# Minibinder design against a bacterial ubiquinol-cytochrome c chaperone

The target is a bacterial ubiquinol-cytochrome c chaperone, possibly a single domain of the full protein. The binding site is almost entirely helical, with hydrophobic side chains lying among charged and polar ones.

Target sequence: MIFGLFRRNKGDETIRSLYGAIVAQSRNPAFFRDHGVADTVEGRFEMVALHMFLVLHRLKEESAERRELGQALVNLMFFDLDRGLRELGVADTKVPRRIKKMGQAFYGRVKVYDEALASGEPRQLEQALLRNVLGRPEGEAASLAAYVRAAAAELAALPFEHLASARISFPRVERI

Starting binder sequence: MTEKERRRFLRKFRKVLRKLLKELRKDDDGDGDGEFAKKLGDNFWVLWDFFDYLRKYDPRDDDDIVAFFALV

Predicted complex (target, then binder):
Amino acid sequence: MIFGLFRRNKGDETIRSLYGAIVAQSRNPAFFRDHGVADTVEGRFEMVALHMFLVLHRLKEESAERRELGQALVNLMFFDLDRGLRELGVADTKVPRRIKKMGQAFYGRVKVYDEALASGEPRQLEQALLRNVLGRPEGEAASLAAYVRAAAAELAALPFEHLASARISFPRVERI
Amino acid sequence: MTEKERRRFLRKFRKVLRKLLKELRKDDDGDGDGEFAKKLGDNFWVLWDFFDYLRKYDPRDDDDIVAFFALV
Repeated sequence: MIFGLFRRNKGDETIRSLYGAIVAQSRNPAFFRDHGVADTVEGRFEMVALHMFLVLHRLKEESAERRELGQALVNLMFFDLDRGLRELGVADTKVPRRIKKMGQAFYGRVKVYDEALASGEPRQLEQALLRNVLGRPEGEAASLAAYVRAAAAELAALPFEHLASARISFPRVERI
Repeated sequence: MTEKERRRFLRKFRKVLRKLLKELRKDDDGDGDGEFAKKLGDNFWVLWDFFDYLRKYDPRDDDDIVAFFALV
């Protein structure tokens, strides 16, 4: 059976490009330099999770057919997490437990960020980012919260056809 | 949401939950083969739609969802 050849069609390349753009933005040095995100494996995961959430949130109200784009992104993220742990030398027998924990964390982030964006309470998003991304019980996350709201607004205005062709944009992190 | 729509939605969620719990018990017993994470990912939109349902139903029930991901 020739799965590899047929599975690597144009749509597969587009999903990889879109995921790559999500990861590239999440790794912008300005987040770690200017917004207080710890430059650790944990902080990098939180940034990927946050940007994945923003794109998936944009797709949430699309048709079931169109939401398949988001499903493909989630599947690719889990594959990438699995592969990354193995490349870092995590034993094959320990990877499933690690991916379970990361998956649980990702769904927790989706829930709290979605609630925060739906809330009329400005500090709810700041608190979610403070606890989950910055890892602090107290402090400020106003600049990161402003970025997240701007990114959500930009993505909301982005036509689906742009997402479906991996033509995505985010606010400039350096200007927040 | 009509009662008919609510019942249909909850049946769908219960199916997903049963699958996730079955795989989670395997992982906890040391029999894990990564199927929990796969099923978690494969059902992304169903789980998010359920979060939305619980938000309208009773916010304090959110602890059950969080407990599901933390315990199971």

The starting minibinder has 72 residues and meets the target mainly through its second helix, which runs from target Ile99 and Lys100, past Leu56 and Tyr107, to Lys60 and Asp114. All structures here are models, and computation, not experiment, decides whether a substitution strengthens, weakens or maintains binding. Each design is made from the current lead, the highest-ranked design so far, and compared with it.

## The periphery and the middle of helix 2

D27H ranks lower than the starting design. Binder position 27 lies in the loop before helix 2, and both aspartate and histidine only graze target Lys100. Binder Ala37 loses its contact with target Ile99. Removing a negative charge near the lysine may matter, though so faint a contact is weak evidence.

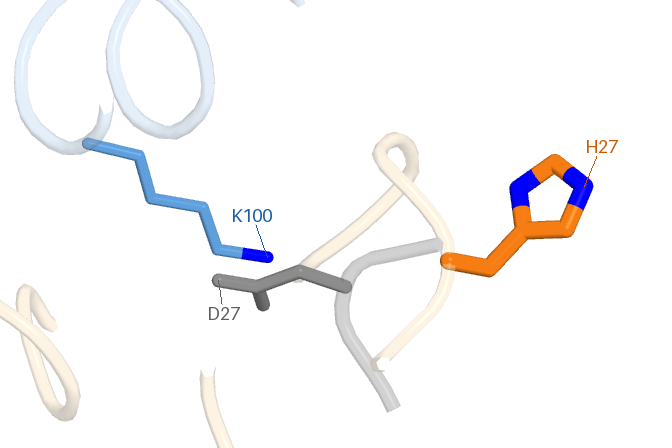
D27H beside target Lys100, with the old side chain in gray, the new one in orange and target residues in blue. These views use one predicted model apiece and draw its polar contacts as dashes; only those that persist from model to model count as bonds in the text.

With F44Y, the design ranks far lower. Binder Phe44, in the middle of helix 2, sits in a hydrophobic pocket formed by target Leu56, Val74, Phe106, Tyr107 and Val110. The tyrosine variant has no reliable predicted pose. The pocket probably lacks either room or a hydrogen-bond partner for the added hydroxyl.

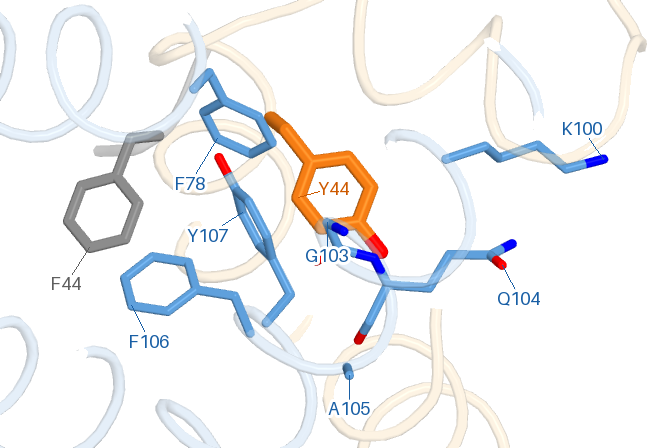
F44Y laid onto the earlier design's pose, with target Phe78, Gly103, Phe106 and Tyr107 among the residues drawn.

D62L leaves the ranking about where it was. Binder position 62 is in helix 3, and neither side chain makes a lasting contact with the target, so the added hydrophobic surface presumably has nothing to act on. The substitution is not kept.

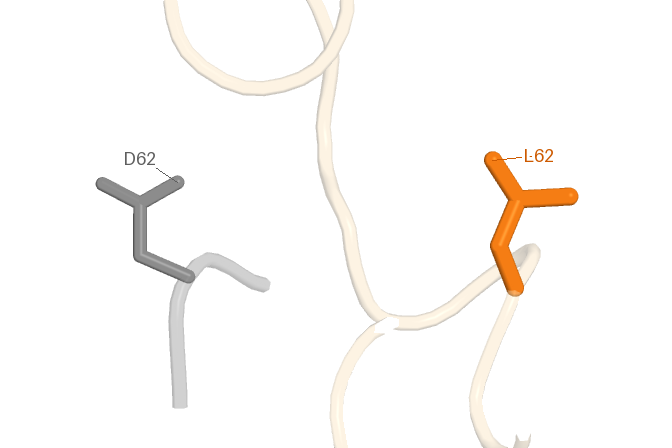
D62L with the old binder laid onto the new pose and no target residue near enough to draw.

The D28V design ranks far lower. Binder Asp28 has no consistent target contact, yet the valine variant cannot be placed with confidence. Interface contacts do not explain this. One possibility is that the aspartate- and glycine-rich loop needs a shape that a β-branched valine adopts poorly.

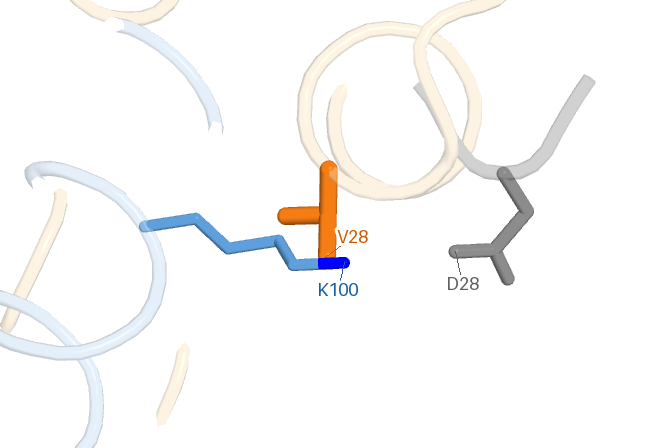
D28V laid onto the earlier design's pose, near target Lys100.

## Helix 2 opposite Arg67 and Tyr107

D49N also ranks far lower. Binder Asp49 forms a salt bridge with target Arg67, and with asparagine the complex has no dependable model. The two side chains are nearly the same size, which points to the negative charge as the important feature.

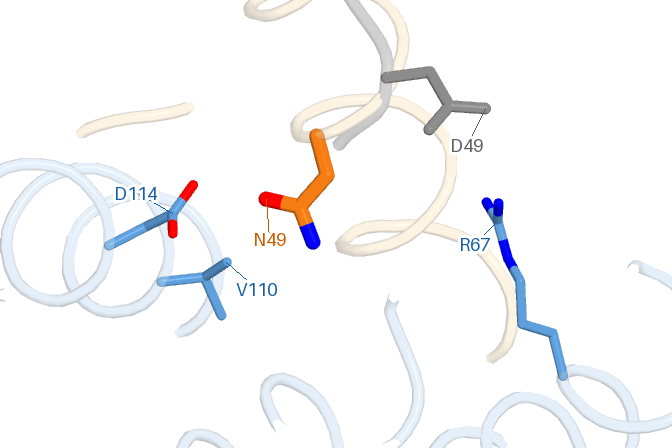
D49N laid onto the earlier design's pose, with target Arg67, Val110 and Asp114.

W45Q sends the design far down the ranking. Binder Trp45 rests against target Leu56, Leu59, Lys60 and Arg67, and hydrogen-bonds to the backbone of Arg67. With glutamine, the placement of the binder becomes uncertain. Glutamine can donate a hydrogen bond, but probably cannot replace the broad ring that covers the leucines and the aliphatic parts of the basic side chains.

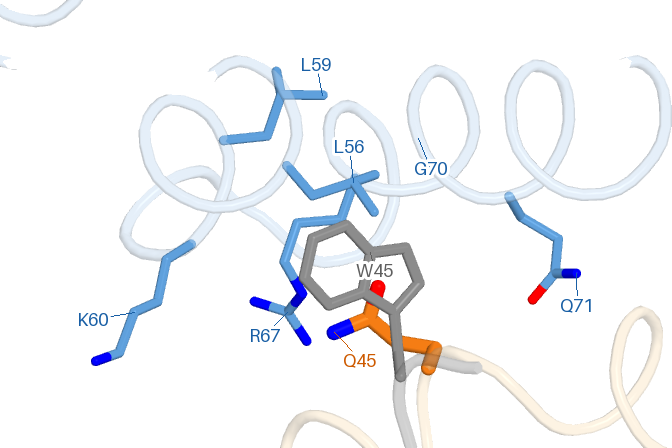
W45Q among target Leu56, Leu59, Lys60, Arg67, Gly70 and Gln71.

For L47F, the ranking is essentially unchanged. Leucine and phenylalanine at this binder position both lie against target Tyr107. Elsewhere, binder Phe51 loses contact with Tyr107 and binder Arg55 with target Glu115. The position appears to accept either hydrophobic side chain without rewarding the larger, and leucine stays.

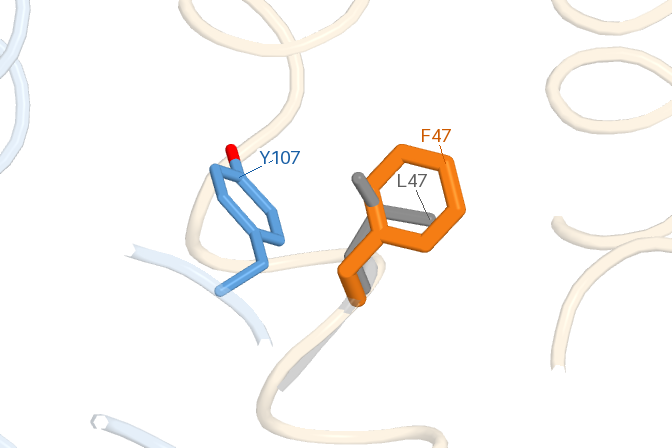
L47F next to target Tyr107.

## The aromatic positions of helix 2

F44W ranks far lower and yields no trustworthy pose. The indole is considerably larger than the phenyl ring that occupies the target pocket around Val74 and Phe106. Since tyrosine fares similarly, the likely reading is that this pocket tolerates little extra bulk or polarity.

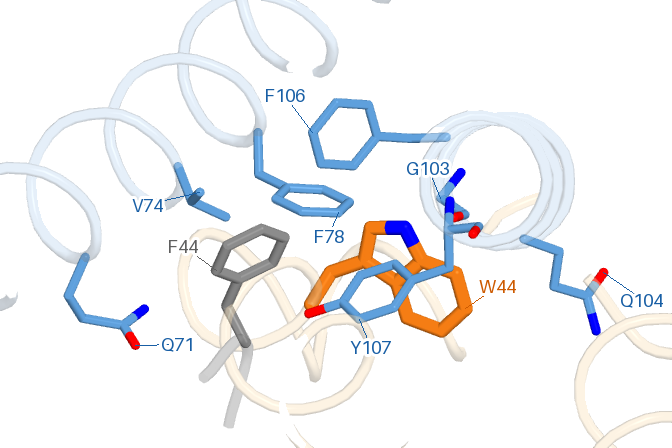
F44W laid onto the earlier design's pose, with target Val74, Phe78, Phe106 and Tyr107 among the residues drawn.

The design carrying W48R ranks lower. Binder Trp48 touches target Phe53, Leu56, His57, Lys60, Val110 and Asp114, and hydrogen-bonds to Asp114. Arginine keeps the Val110 contact and forms a salt bridge with Asp114, but gives up much of the other packing and brings a positive charge close to Lys60.

The binder also shifts. Its Ala37 and Leu40 reach target Phe78 and its Asp42 hydrogen-bonds to target Asn75, while contacts with target Ile99, Lys100 and Gly103 are lost. The new salt bridge apparently cannot pay for the missing ring and the nearby like charge.

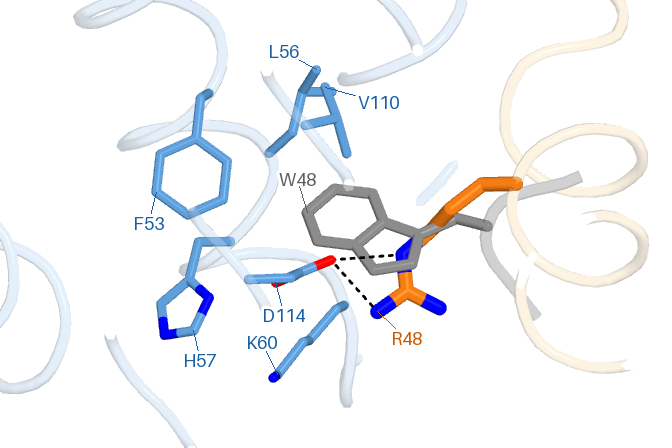
W48R among target Phe53, Leu56, His57, Lys60, Val110 and Asp114.

## Helix 2 opposite Asn75 and Phe78

G41K ranks higher and becomes the current lead. Binder Gly41 offers only a backbone hydrogen bond to target Gln71. Lysine preserves that bond and lays its long side chain against target Asn75 and Phe78. Binder Asp33 also gains contacts with target Pro96 and Arg97, including a salt bridge to the arginine, while binder Leu24 and Arg55 lose touch with target Lys100 and Glu115, respectively.

The gain plausibly comes from covering surface that glycine leaves bare. Lysine also favors a helix more than glycine does, which may steady this segment.

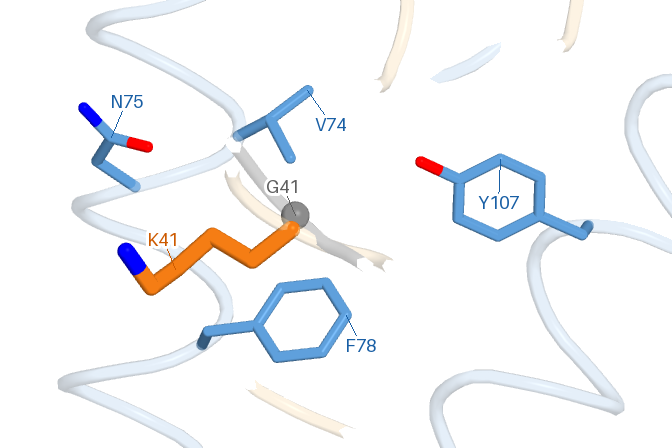
G41K with target Val74, Asn75, Phe78 and Tyr107.

## The Asp114 region and the flanks

W48Y+L71I ranks higher again, and both substitutions are carried forward. Binder Tyr48 retains the contacts with target Lys60, Val110 and Asp114 and the hydrogen bond to Asp114, but no longer reaches Phe53, Leu56 or His57. In helix 3, binder Leu71 only brushes target Gln104, whereas Ile71 makes a backbone hydrogen bond to it. Binder Arg55 regains its contact with target Glu115.

Neither substitution is tested alone, so the credit cannot be divided. The pair does show that a smaller aromatic hydrogen-bond donor is acceptable at position 48.

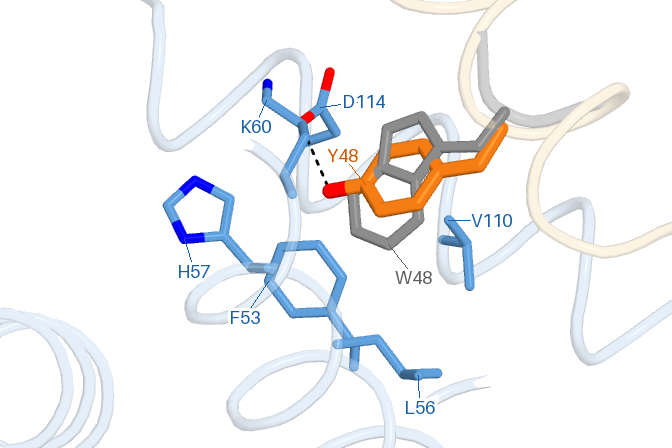
W48Y among target Phe53, Leu56, His57, Lys60, Val110 and Asp114.

Against this lead, Y48R ranks far lower. The binder's arginine forms a salt bridge with target Asp114 in place of the tyrosine's hydrogen bond, but loses Val110 and lies against the like-charged Lys60. Binder Arg55 again parts from target Glu115. A neutral ring seems better suited to a spot with both an acid and a base beside it.

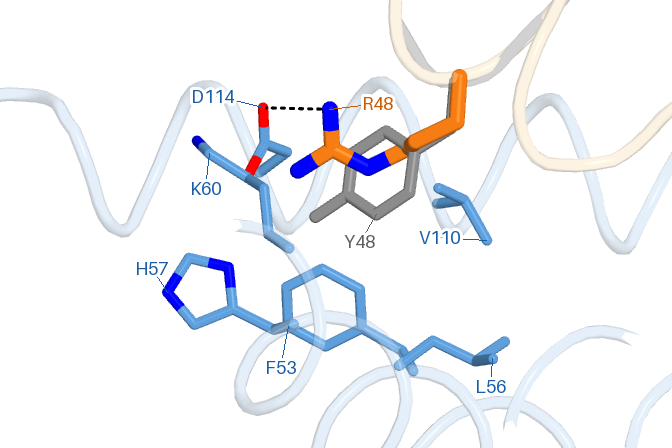
Y48R with target Lys60, Val110 and Asp114 among the residues drawn.

D27E+A37T ranks about level with the current lead and is not kept. Binder position 27 has no persistent target contact as either acid. On helix 2, binder Ala37 touches target Ile99 and Lys100, while threonine touches Ile99 and Phe78. Binder Tyr48 picks up target Leu56, and binder Leu40 loses target Gln104. These exchanges may roughly cancel.

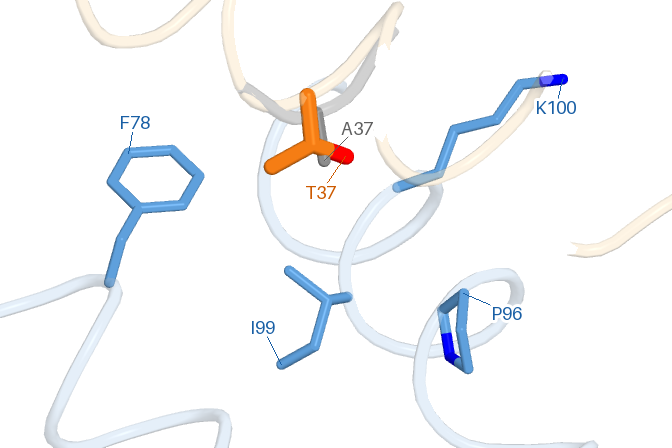
A37T with target Phe78, Pro96, Ile99 and Lys100.

D27E alone makes no real difference to the ranking, and the current lead stands. The longer binder side chain just reaches target Arg97 and Lys100, which the aspartate does not steadily contact in this lead. This suggests that A37T is close to neutral too. It also fits a preference for an acid over histidine at position 27, although those comparisons use different leads.

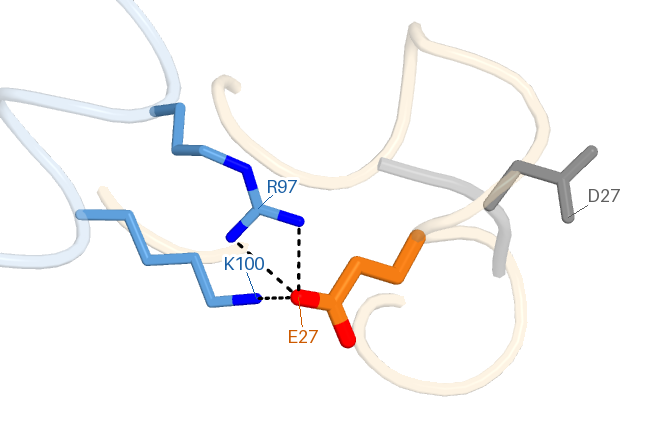
D27E near target Arg97 and Lys100.

F51I ranks higher and joins the current lead. Binder Phe51, on helix 2, contacts target Tyr107, Val110 and Lys111, while isoleucine retains only Lys111. The contacts alone do not explain the gain. The smaller side chain may let neighboring residues settle more comfortably against the target.

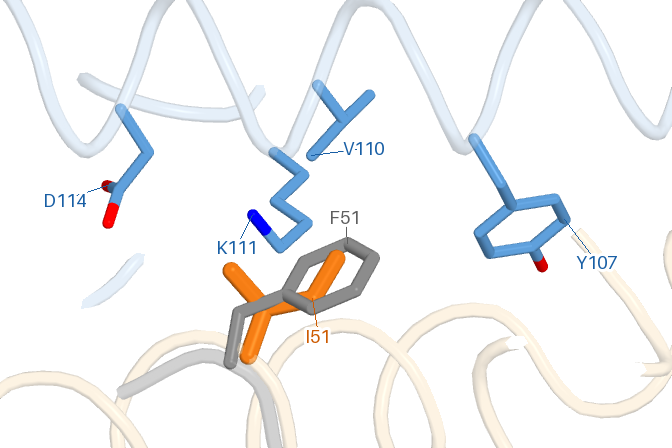
F51I with target Tyr107, Val110, Lys111 and Asp114.

Made on the lead containing Ile51, Y48R ranks far lower. The binder's arginine touches target Val110, forms a salt bridge with Asp114 and hydrogen-bonds to His57, but again sits near Lys60. The pose moves, and binder Asp52 loses its packing against target Lys60, while binder Lys56 loses its salt bridge to target Glu61. Every arginine design at position 48 combines an Asp114 salt bridge with a like charge near Lys60, so repulsion and the loss of the ring are the likely shared costs.

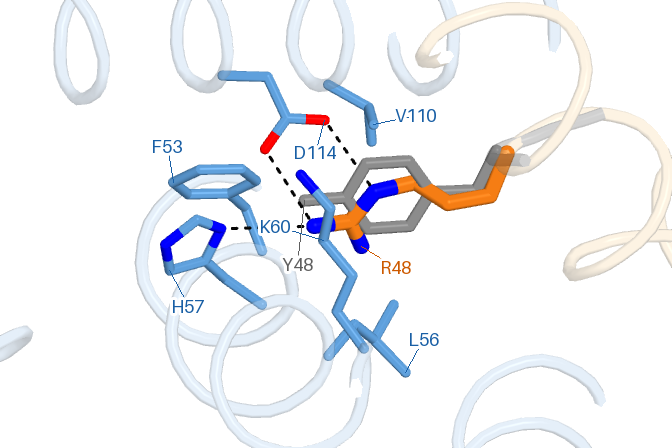
Y48R with target His57, Lys60, Val110 and Asp114 among the residues drawn.

## The resulting interface

The best design overall carries G41K+W48Y+F51I+L71I. It ranks far higher than the starting design, and its interface is predicted with confidence.

Final binder sequence: MTEKERRRFLRKFRKVLRKLLKELRKDDDGDGDGEFAKKLKDNFWVLYDFIDYLRKYDPRDDDDIVAFFAIV

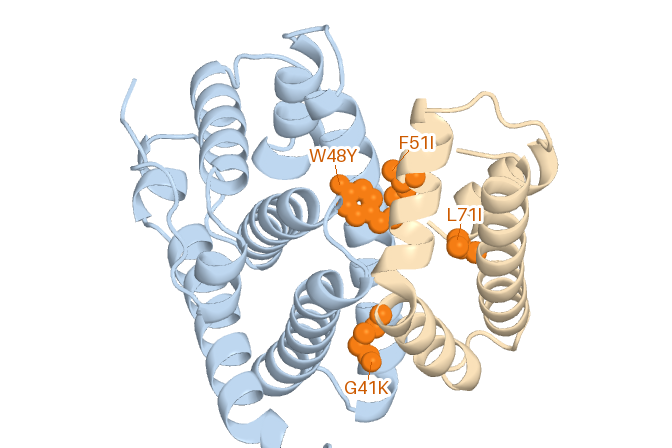
The whole final complex, with the target in pale blue, the binder in pale orange and side chains that differ from the start as orange spheres.

The predictions favor a binder whose second helix carries the interface, with Phe44 in the hydrophobic pocket, Trp45 across target Leu56, Leu59, Lys60 and Arg67, and Asp49 paired with that arginine. At binder position 48 they favor a neutral aromatic that can hydrogen-bond to target Asp114. They prefer lysine to glycine at 41, where it reaches target Asn75 and Phe78, and isoleucine to phenylalanine at 51, beside target Lys111. Position 47 takes leucine or phenylalanine against target Tyr107. Isoleucine at 71 is supported only in combination with Tyr48.

The changes predicted to weaken binding are a larger or more polar ring at binder position 44, glutamine at 45, arginine at 48 and loss of the charge at 49. The models also favor keeping the binder's loop acidic at 27 and 28, even though those residues hardly meet the target.